Side-chain replacements in a minibinder against a ChrR-like cupin

The target is a ChrR-like cupin domain-containing protein from unclassified Candidatus Rokubacteria: MIVKETARSTYLDVSQTAWERTRFPGVEVKMLYQDASGRQTSLVRMAPGARLPTHRHVGVEQSYLLEGTLVDEDGACGAGDFVWRRAGSVHEAWSPDGCVVLGIFERPNEFLDG

The starting design is a helical minibinder of 63 residues: SEEEYAREQLRALEEMIRNVKNPKDRAVFERAYELVKDKLENGSDGPTPREVMHMVNIYAQGL

Predicted complex (target, then binder):
């Protein structure tokens, strides 16, 4: 929820911003920033066992783990750590114990299941 | 301007529609395109382009 908006800055109360369900079971987001070019910053919450099926990172994606663990085919990123994905890369991601992630997306991801 | 925002989103949606392989996802993006275009061109009742794109961006979220 926007607390203050000026010509230079927008200040958000993140605790007053609702979690919104994605199409993926157990995955919710708080959208913090989005612009016309397709850049987005969001908090992503994954319940234990939640999964994001195979997708391509259209642009660079940067992730800071606030809580829990985010896992893919190559490894795991835990709380307090950081991972970033090269543009064009493809993976599946999941969270065995659940997680909360601050995600910074140059572009929306492309999901390939279908 | 809101008009400029809407036109930028139509271009972005066109690219998403061209690139997506999943037909269910394509239908979602095509419906979003129609809603944004109709609002821009006709001032139709319903969600604003920003509200439409918010829903698209939540729908498409990944990690």
């Amino acid at each position: 929820m926007i607390v203050k908006e000026t010509a230079r800055s927008t200040y958000l109360d993140v605790s007053q911003t609702a979690w919104e369900r994605t199409r993926f079971p157990g995955v919710e987001v708080k959208m913090l920033y989005q612009d016309a070019s397709g850049r987005q910053t969001s908090l992503v919450r994954m319940a234990p066992g939640a999964r994001l099926p195979t997708h391509r990172h259209v642009g660079v994606e940067q992730s800071y783990l606030l809580e829990g663990t985010l896992v893919d085919e190559d490894g795991a990123c835990g709380a307090g750590d950081f991972v970033w994905r090269r543009a064009g890369s493809v993976h599946e991601a999941w969270s065995p114990d659940g997680c909360v992630v601050l995600g910074i997306f140059e572009r929306p991801n492309e999901f390939l299941d279908g | 301007s809101e008009e400029e925002y809407a036109r930028e989103q139509l271009r972005a949606l066109e690219e998403m529609i061209r690139n997506v392989k999943n037909p269910k996802d394509r239908a979602v993006f095509e419906r979003a395109y129609e809603l944004v275009k109709d609002k821009l061109e006709n001032g139709s009742d319903g969600p604003t382009p920003r509200e439409v794109m918010h829903m698209v961006n939540i729908y498409a979220q990944g990690l």

The binder's C-terminal tail reaches into a pocket among the target's strands, lined by V44, L52, L70, V101 and F105. Binder helix 3 lies against target E20, R23, Q34 and Q40, helix 1 meets the target loop at A36, and the loop after helix 1 touches the target's C-terminal stretch. All structures and outcomes here are computed predictions, untested at the bench.

The first variant is N22Q. Binder N22, in the loop after helix 1, hydrogen-bonds to the backbone of target D113 and rests against G114. Relative to the parent sequence, meaning the best design so far, the replacement lowers predicted affinity. No reliable pose emerges, so it is only a guess that the longer amide fits this loop poorly.

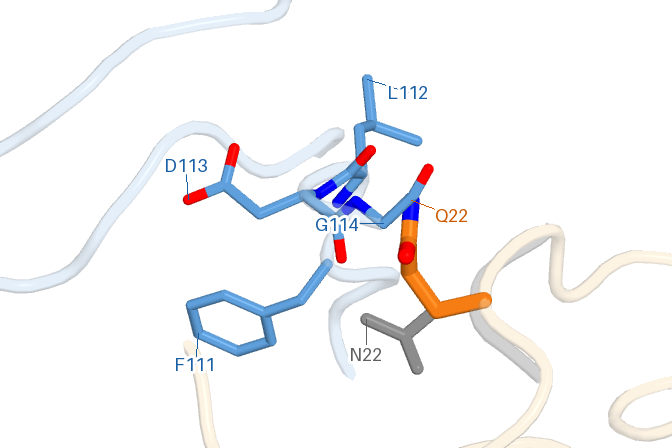
N22Q laid onto the parent's pose near target D113 and G114, with the old side chain gray, the new one orange and target residues blue. Only one of the repeated predictions is pictured each time, with dashes for its possible hydrogen bonds; some don't hold up in repeat predictions, and the text doesn't count them.

Next come H54Y and G62W together. Binder H54, in helix 3, hydrogen-bonds to target E20 and Q34, while the backbone of tail residue G62 bonds to target N109. Predicted binding is worse than the parent's. The placement is uncertain, and either lost histidine bonds or a crowded tail could be responsible.

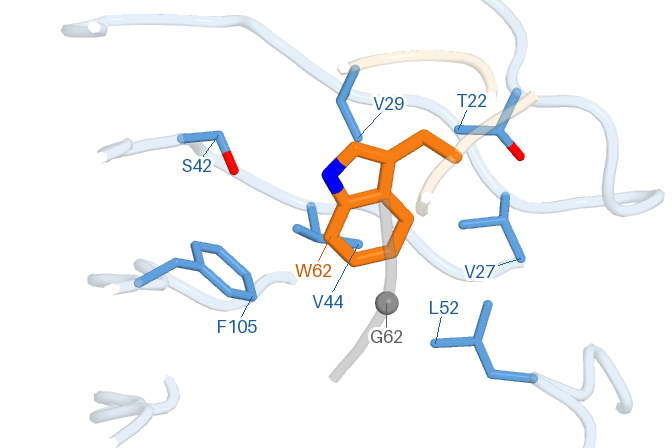
G62W laid onto the parent's pose among target T22, V29, V44, L52 and F105.

N22S revisits the loop residue that bonds to target D113, and A60K accompanies it at a helix 3 alanine that grazes target N109 and F111. As a result of the pair, much predicted affinity is lost. With no dependable model of the complex, neither replacement can be singled out.

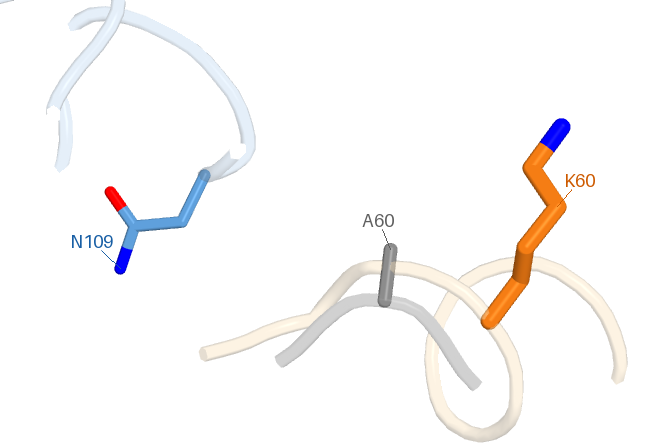
A60K beside target N109.

Q9R replaces a helix 1 glutamine that lies against target A36 and hydrogen-bonds to its backbone. This variant's computed affinity is far lower than the parent's. Its pose is unresolved, though a long, charged side chain may be hard to accommodate beside that loop.

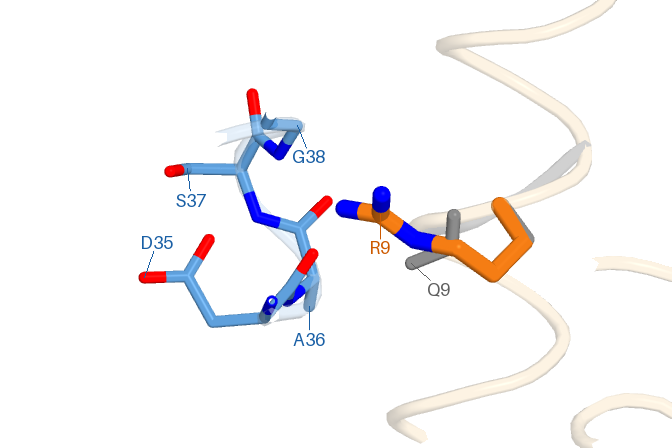
Q9R laid onto the parent's pose beside target D35 to G38.

N57Q lengthens a helix 3 asparagine that hydrogen-bonds to target Q34 and Q40. The prediction places it below the parent sequence. New contacts cannot be assigned with confidence, but since the amide is retained, reach probably matters here.

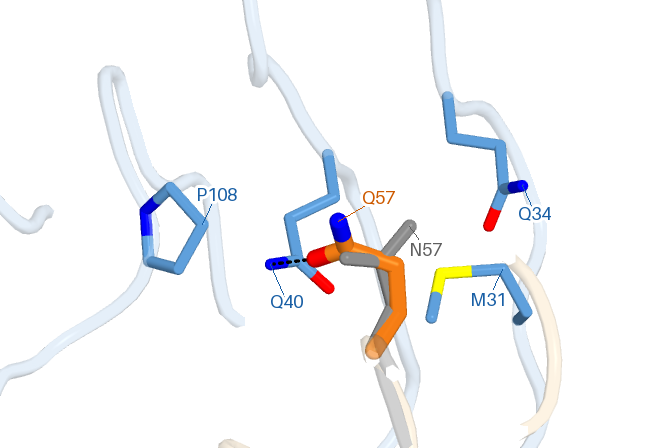
N57Q with target M31, Q34, Q40 and P108.

K21E and L63F alter a loop lysine that brushes target E110 and the terminal leucine that sits in the hydrophobic pocket. Against the parent baseline, they reduce expected affinity. The binder has no trustworthy placement, and both the charge reversal and the bulkier ring are plausible causes.

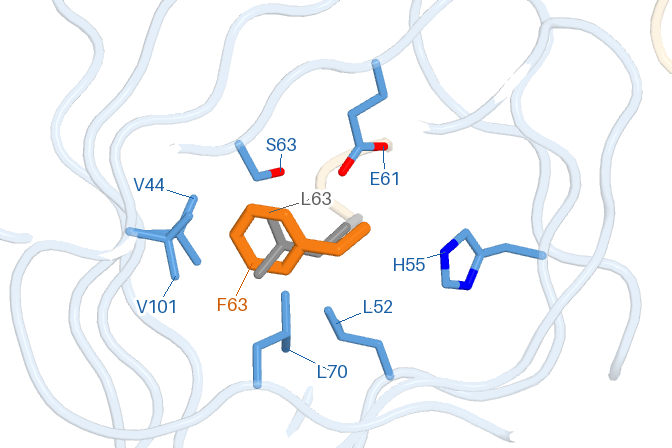
L63F among target V44, L52, H55, L70 and V101.

N19D changes a helix 1 residue that only skims target E110. Modelled binding is far better than the parent's, and N19D is carried forward. D19 itself holds no stable contact with the target. Elsewhere, binder Y5 gains packing with target D35, binder A12 meets target S37, and binder D25 bonds to the backbone of target F111, while binder Q9 and N22 lose their bonds to target A36 and D113. The benefit may be an indirect resettling of the binder, since D19's own contacts do not explain it.

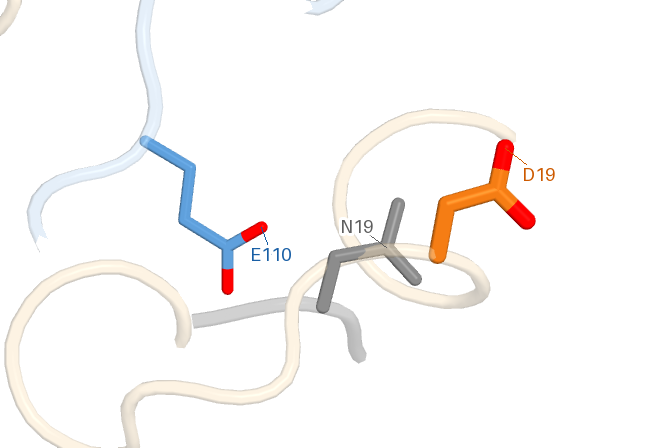
N19D near target E110.

K21R comes with A60G. In the new parent, the backbone of binder K21 bonds to target E110, and binder A60 touches target P108 while its backbone bonds to N109. Predicted affinity is essentially neither gained nor lost, so the parent stays. Those backbone bonds persist, but glycine gives up the P108 contact. Binder R21 approaches the like charge of target R56, which gains a salt bridge with binder D19, while binder D25 loses its bridge to target R23. These changes may cancel.

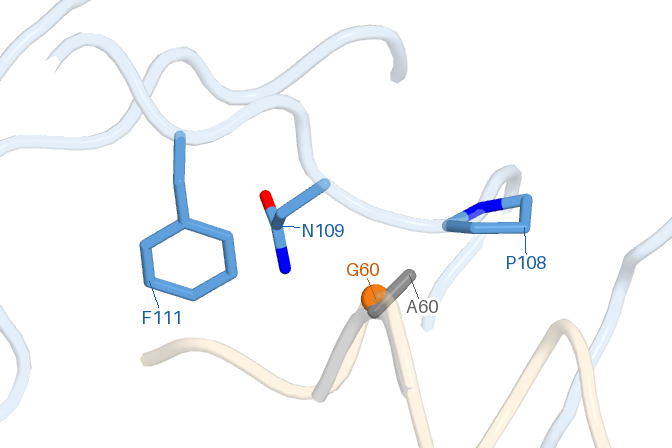
A60G with target P108, N109 and F111.

Y5F and L63I change a helix 1 tyrosine lying on target D35 and A36, along with the pocket leucine. The variant's computed affinity is similar to the parent's, and it is not kept. F5 touches the same residues, suggesting that the hydroxyl is dispensable. I63 retains the hydrophobic contacts and the backbone bonds to target H55 and H91, though not the bond to R85, so the pocket seems to accept a leucine isomer.

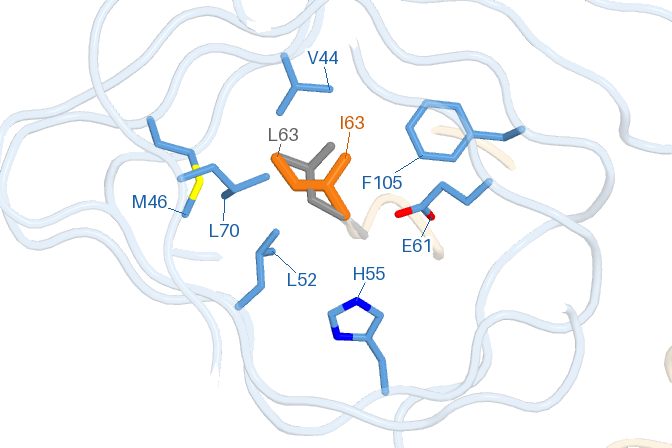
L63I among target V44, M46, L52, L70 and F105.

N57T replaces the asparagine that now rests on target M31 and Q40 and bonds to Q34. The prediction puts it far below the parent sequence. T57 keeps those contacts, but binder H54 loses its bond to target Q34, and binder M53 trades packing on target A36 and G38 for a backbone bond to Q34. A beta-branched residue in the helix may disturb its neighbours.

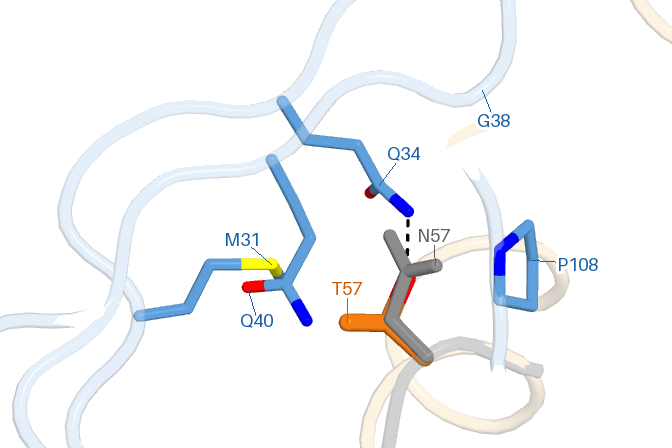
N57T with target M31, Q34, G38 and Q40.

Y5L removes the aromatic ring that lies on target D35 and A36. It leaves expected affinity near the parent baseline and is not adopted. Leucine touches only A36, which suggests that this edge of the interface does not need a ring.

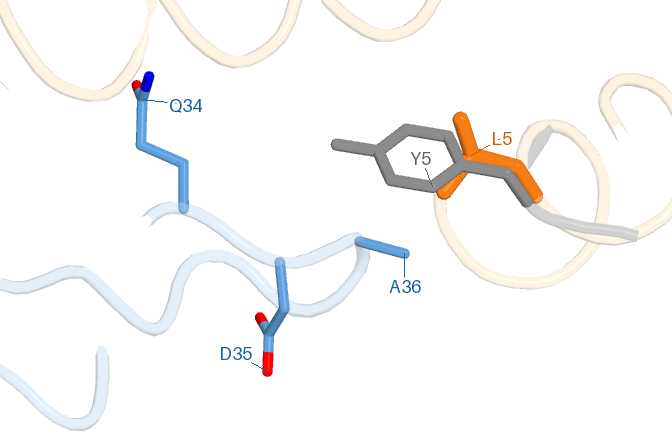
Y5L beside target Q34, D35 and A36.

A12L is paired with Q61L. Binder A12, in helix 1, touches target S37, while tail residue Q61 contacts target T22, V44 and F105 and hydrogen-bonds to Q40 and S42. Predicted binding is better than the parent's, and both replacements are carried forward. L12 makes only glancing contact with target A36 to G38. L61 gives up the hydrogen bonds and nestles against target V29, V44 and F105. That nonpolar patch plausibly prefers leucine, although the two contributions cannot be separated.

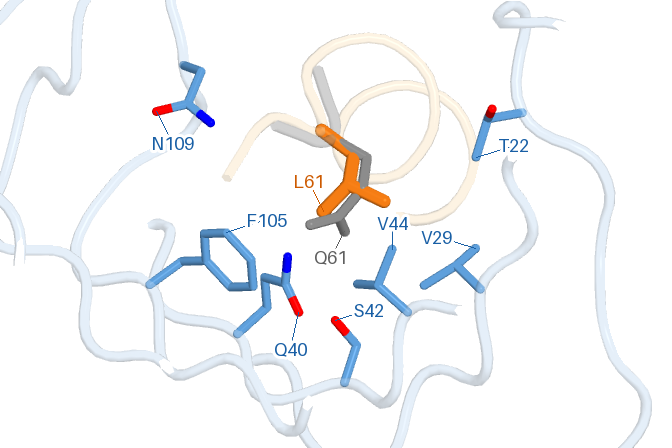
Q61L among target V29, Q40, S42, V44 and F105.

L63Y replaces the leucine enclosed by target V44, L52, L70, V101 and F105. As a result, a great deal of modelled affinity is lost. Tyrosine still occupies the pocket and adds hydrogen bonds to target S42 and the G103 backbone, but it no longer touches L70. The new bonds apparently cannot repay the cost of burying a larger, more polar group.

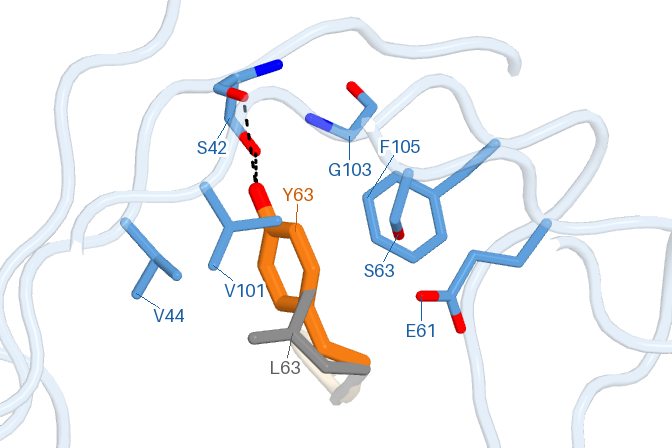
L63Y among target S42, V44, V101, G103 and F105.

N57F and L63V change the asparagine bonded to target Q34 and that same pocket leucine. This variant's predicted affinity is far lower than the parent's. F57 lies against target M31, Q34, G38 and P108, but neither it nor binder H54 bonds to Q34, and V63 falls short of target V101. A broken polar network, an underfilled pocket or both may account for it.

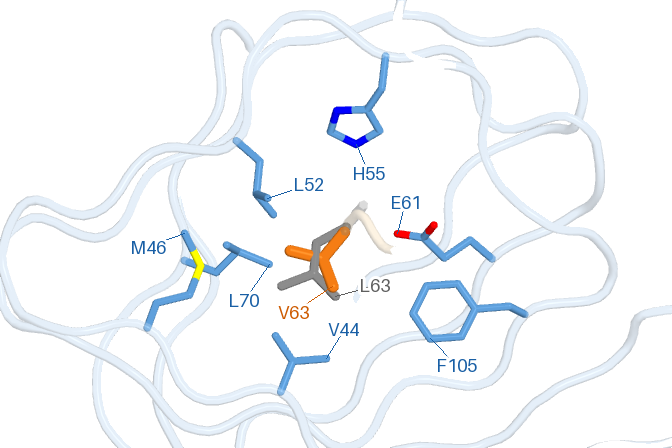
L63V among target V44, L52, L70 and F105.

Q9M comes with A60F. Binder Q9 is again bonded to the backbone of target A36 in this parent, and binder A60 contacts target P108 and the N109 backbone. The prediction places the pair above the parent sequence, and both are carried forward. M9 hardly reaches A36, whereas F60 lies against P108 and N109 and still makes a backbone bond to N109. Binder L12 also settles onto target S37 and G38, though binder D25 loses its salt bridge to target R23. Aromatic packing on proline is an attractive explanation, but no variant isolates it.

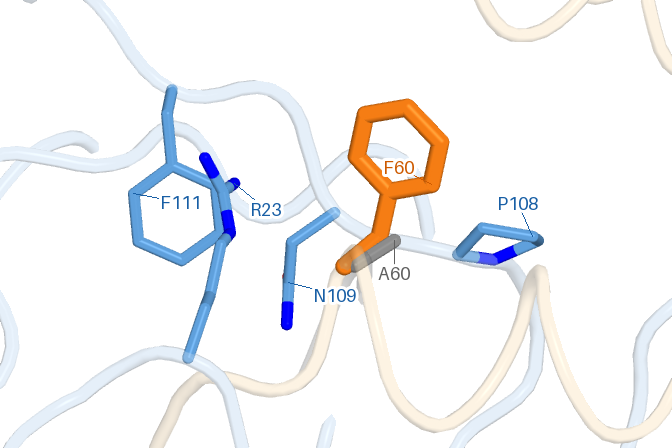
A60F with target R23, P108, N109 and F111.

L12Y and G62F replace a leucine touching target S37, G38 and R107 and a tail glycine in faint contact with target residues including H55, N109 and F111. Relative to the parent, they sharply lower computed affinity. Y12 swaps R107 for target P108, and F62 contacts target F24, P53, H55, N109 and F111. Meanwhile binder M16 leaves target V58, and binder V20 and K21 let go of target E110. The added bulk may pry that side of the interface apart.

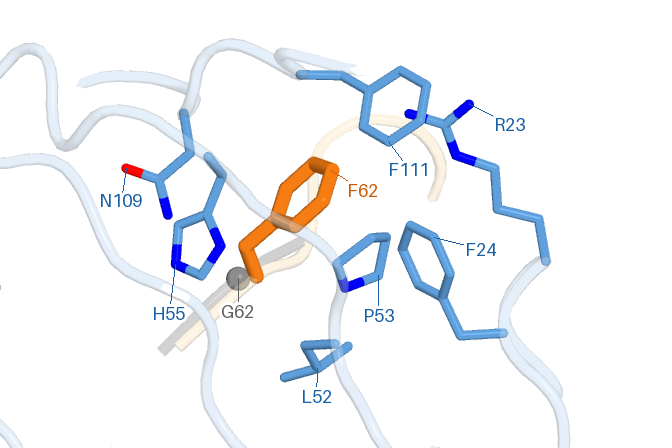
G62F among target F24, P53, H55, N109 and F111.

Y5F, now alone, removes the hydroxyl from the tyrosine on target D35 and A36. Expected binding is on par with the parent's, so tyrosine stays. Phenylalanine makes the same contacts, again implying that the hydroxyl adds little.

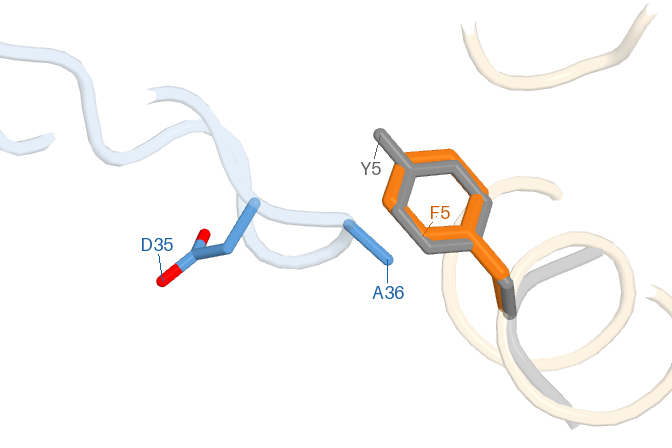
Y5F beside target D35 and A36.

The best design overall carries Q9M, A12L, N19D, A60F and Q61L, and is predicted to bind far better than the start: SEEEYAREMLRLLEEMIRDVKNPKDRAVFERAYELVKDKLENGSDGPTPREVMHMVNIYFLGL

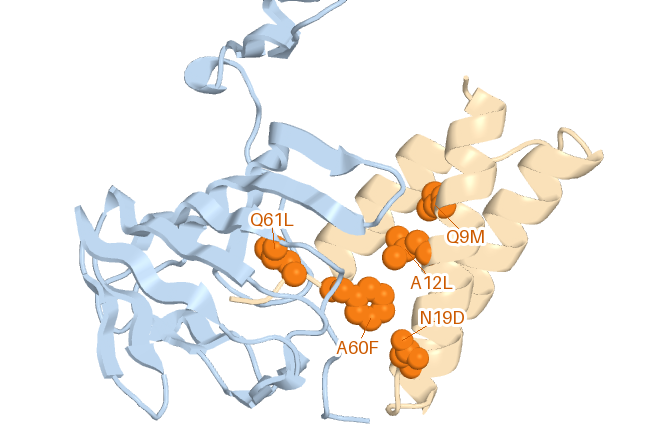
The final complex, with the target pale blue, the binder pale orange and side chains that differ from the start as orange spheres.

The predictions favor a binder whose tail fills the target's hydrophobic pocket with medium-sized aliphatic side chains: leucine at 61 and leucine, or perhaps isoleucine, at 63, with glycine between them. On helix 3 they favor keeping H54 and N57 as hydrogen-bonding partners for target Q34. They also favor phenylalanine at binder 60 against target P108 and leucine at binder 12 against target S37 and G38, although these, like L61 and M9, are supported only in pairs. Aspartate at binder 19 is the one gain traced to a single replacement, despite making no steady contact when introduced. Binder N22 is best left alone, while position 5 accepts tyrosine, phenylalanine or leucine.

The predictions disfavor arginine at binder 9, glutamine or threonine at 57, and tyrosine at 63. Less certainly, because the evidence comes from paired replacements, they also disfavor aromatic rings at 57 and 62, and phenylalanine or valine at 63.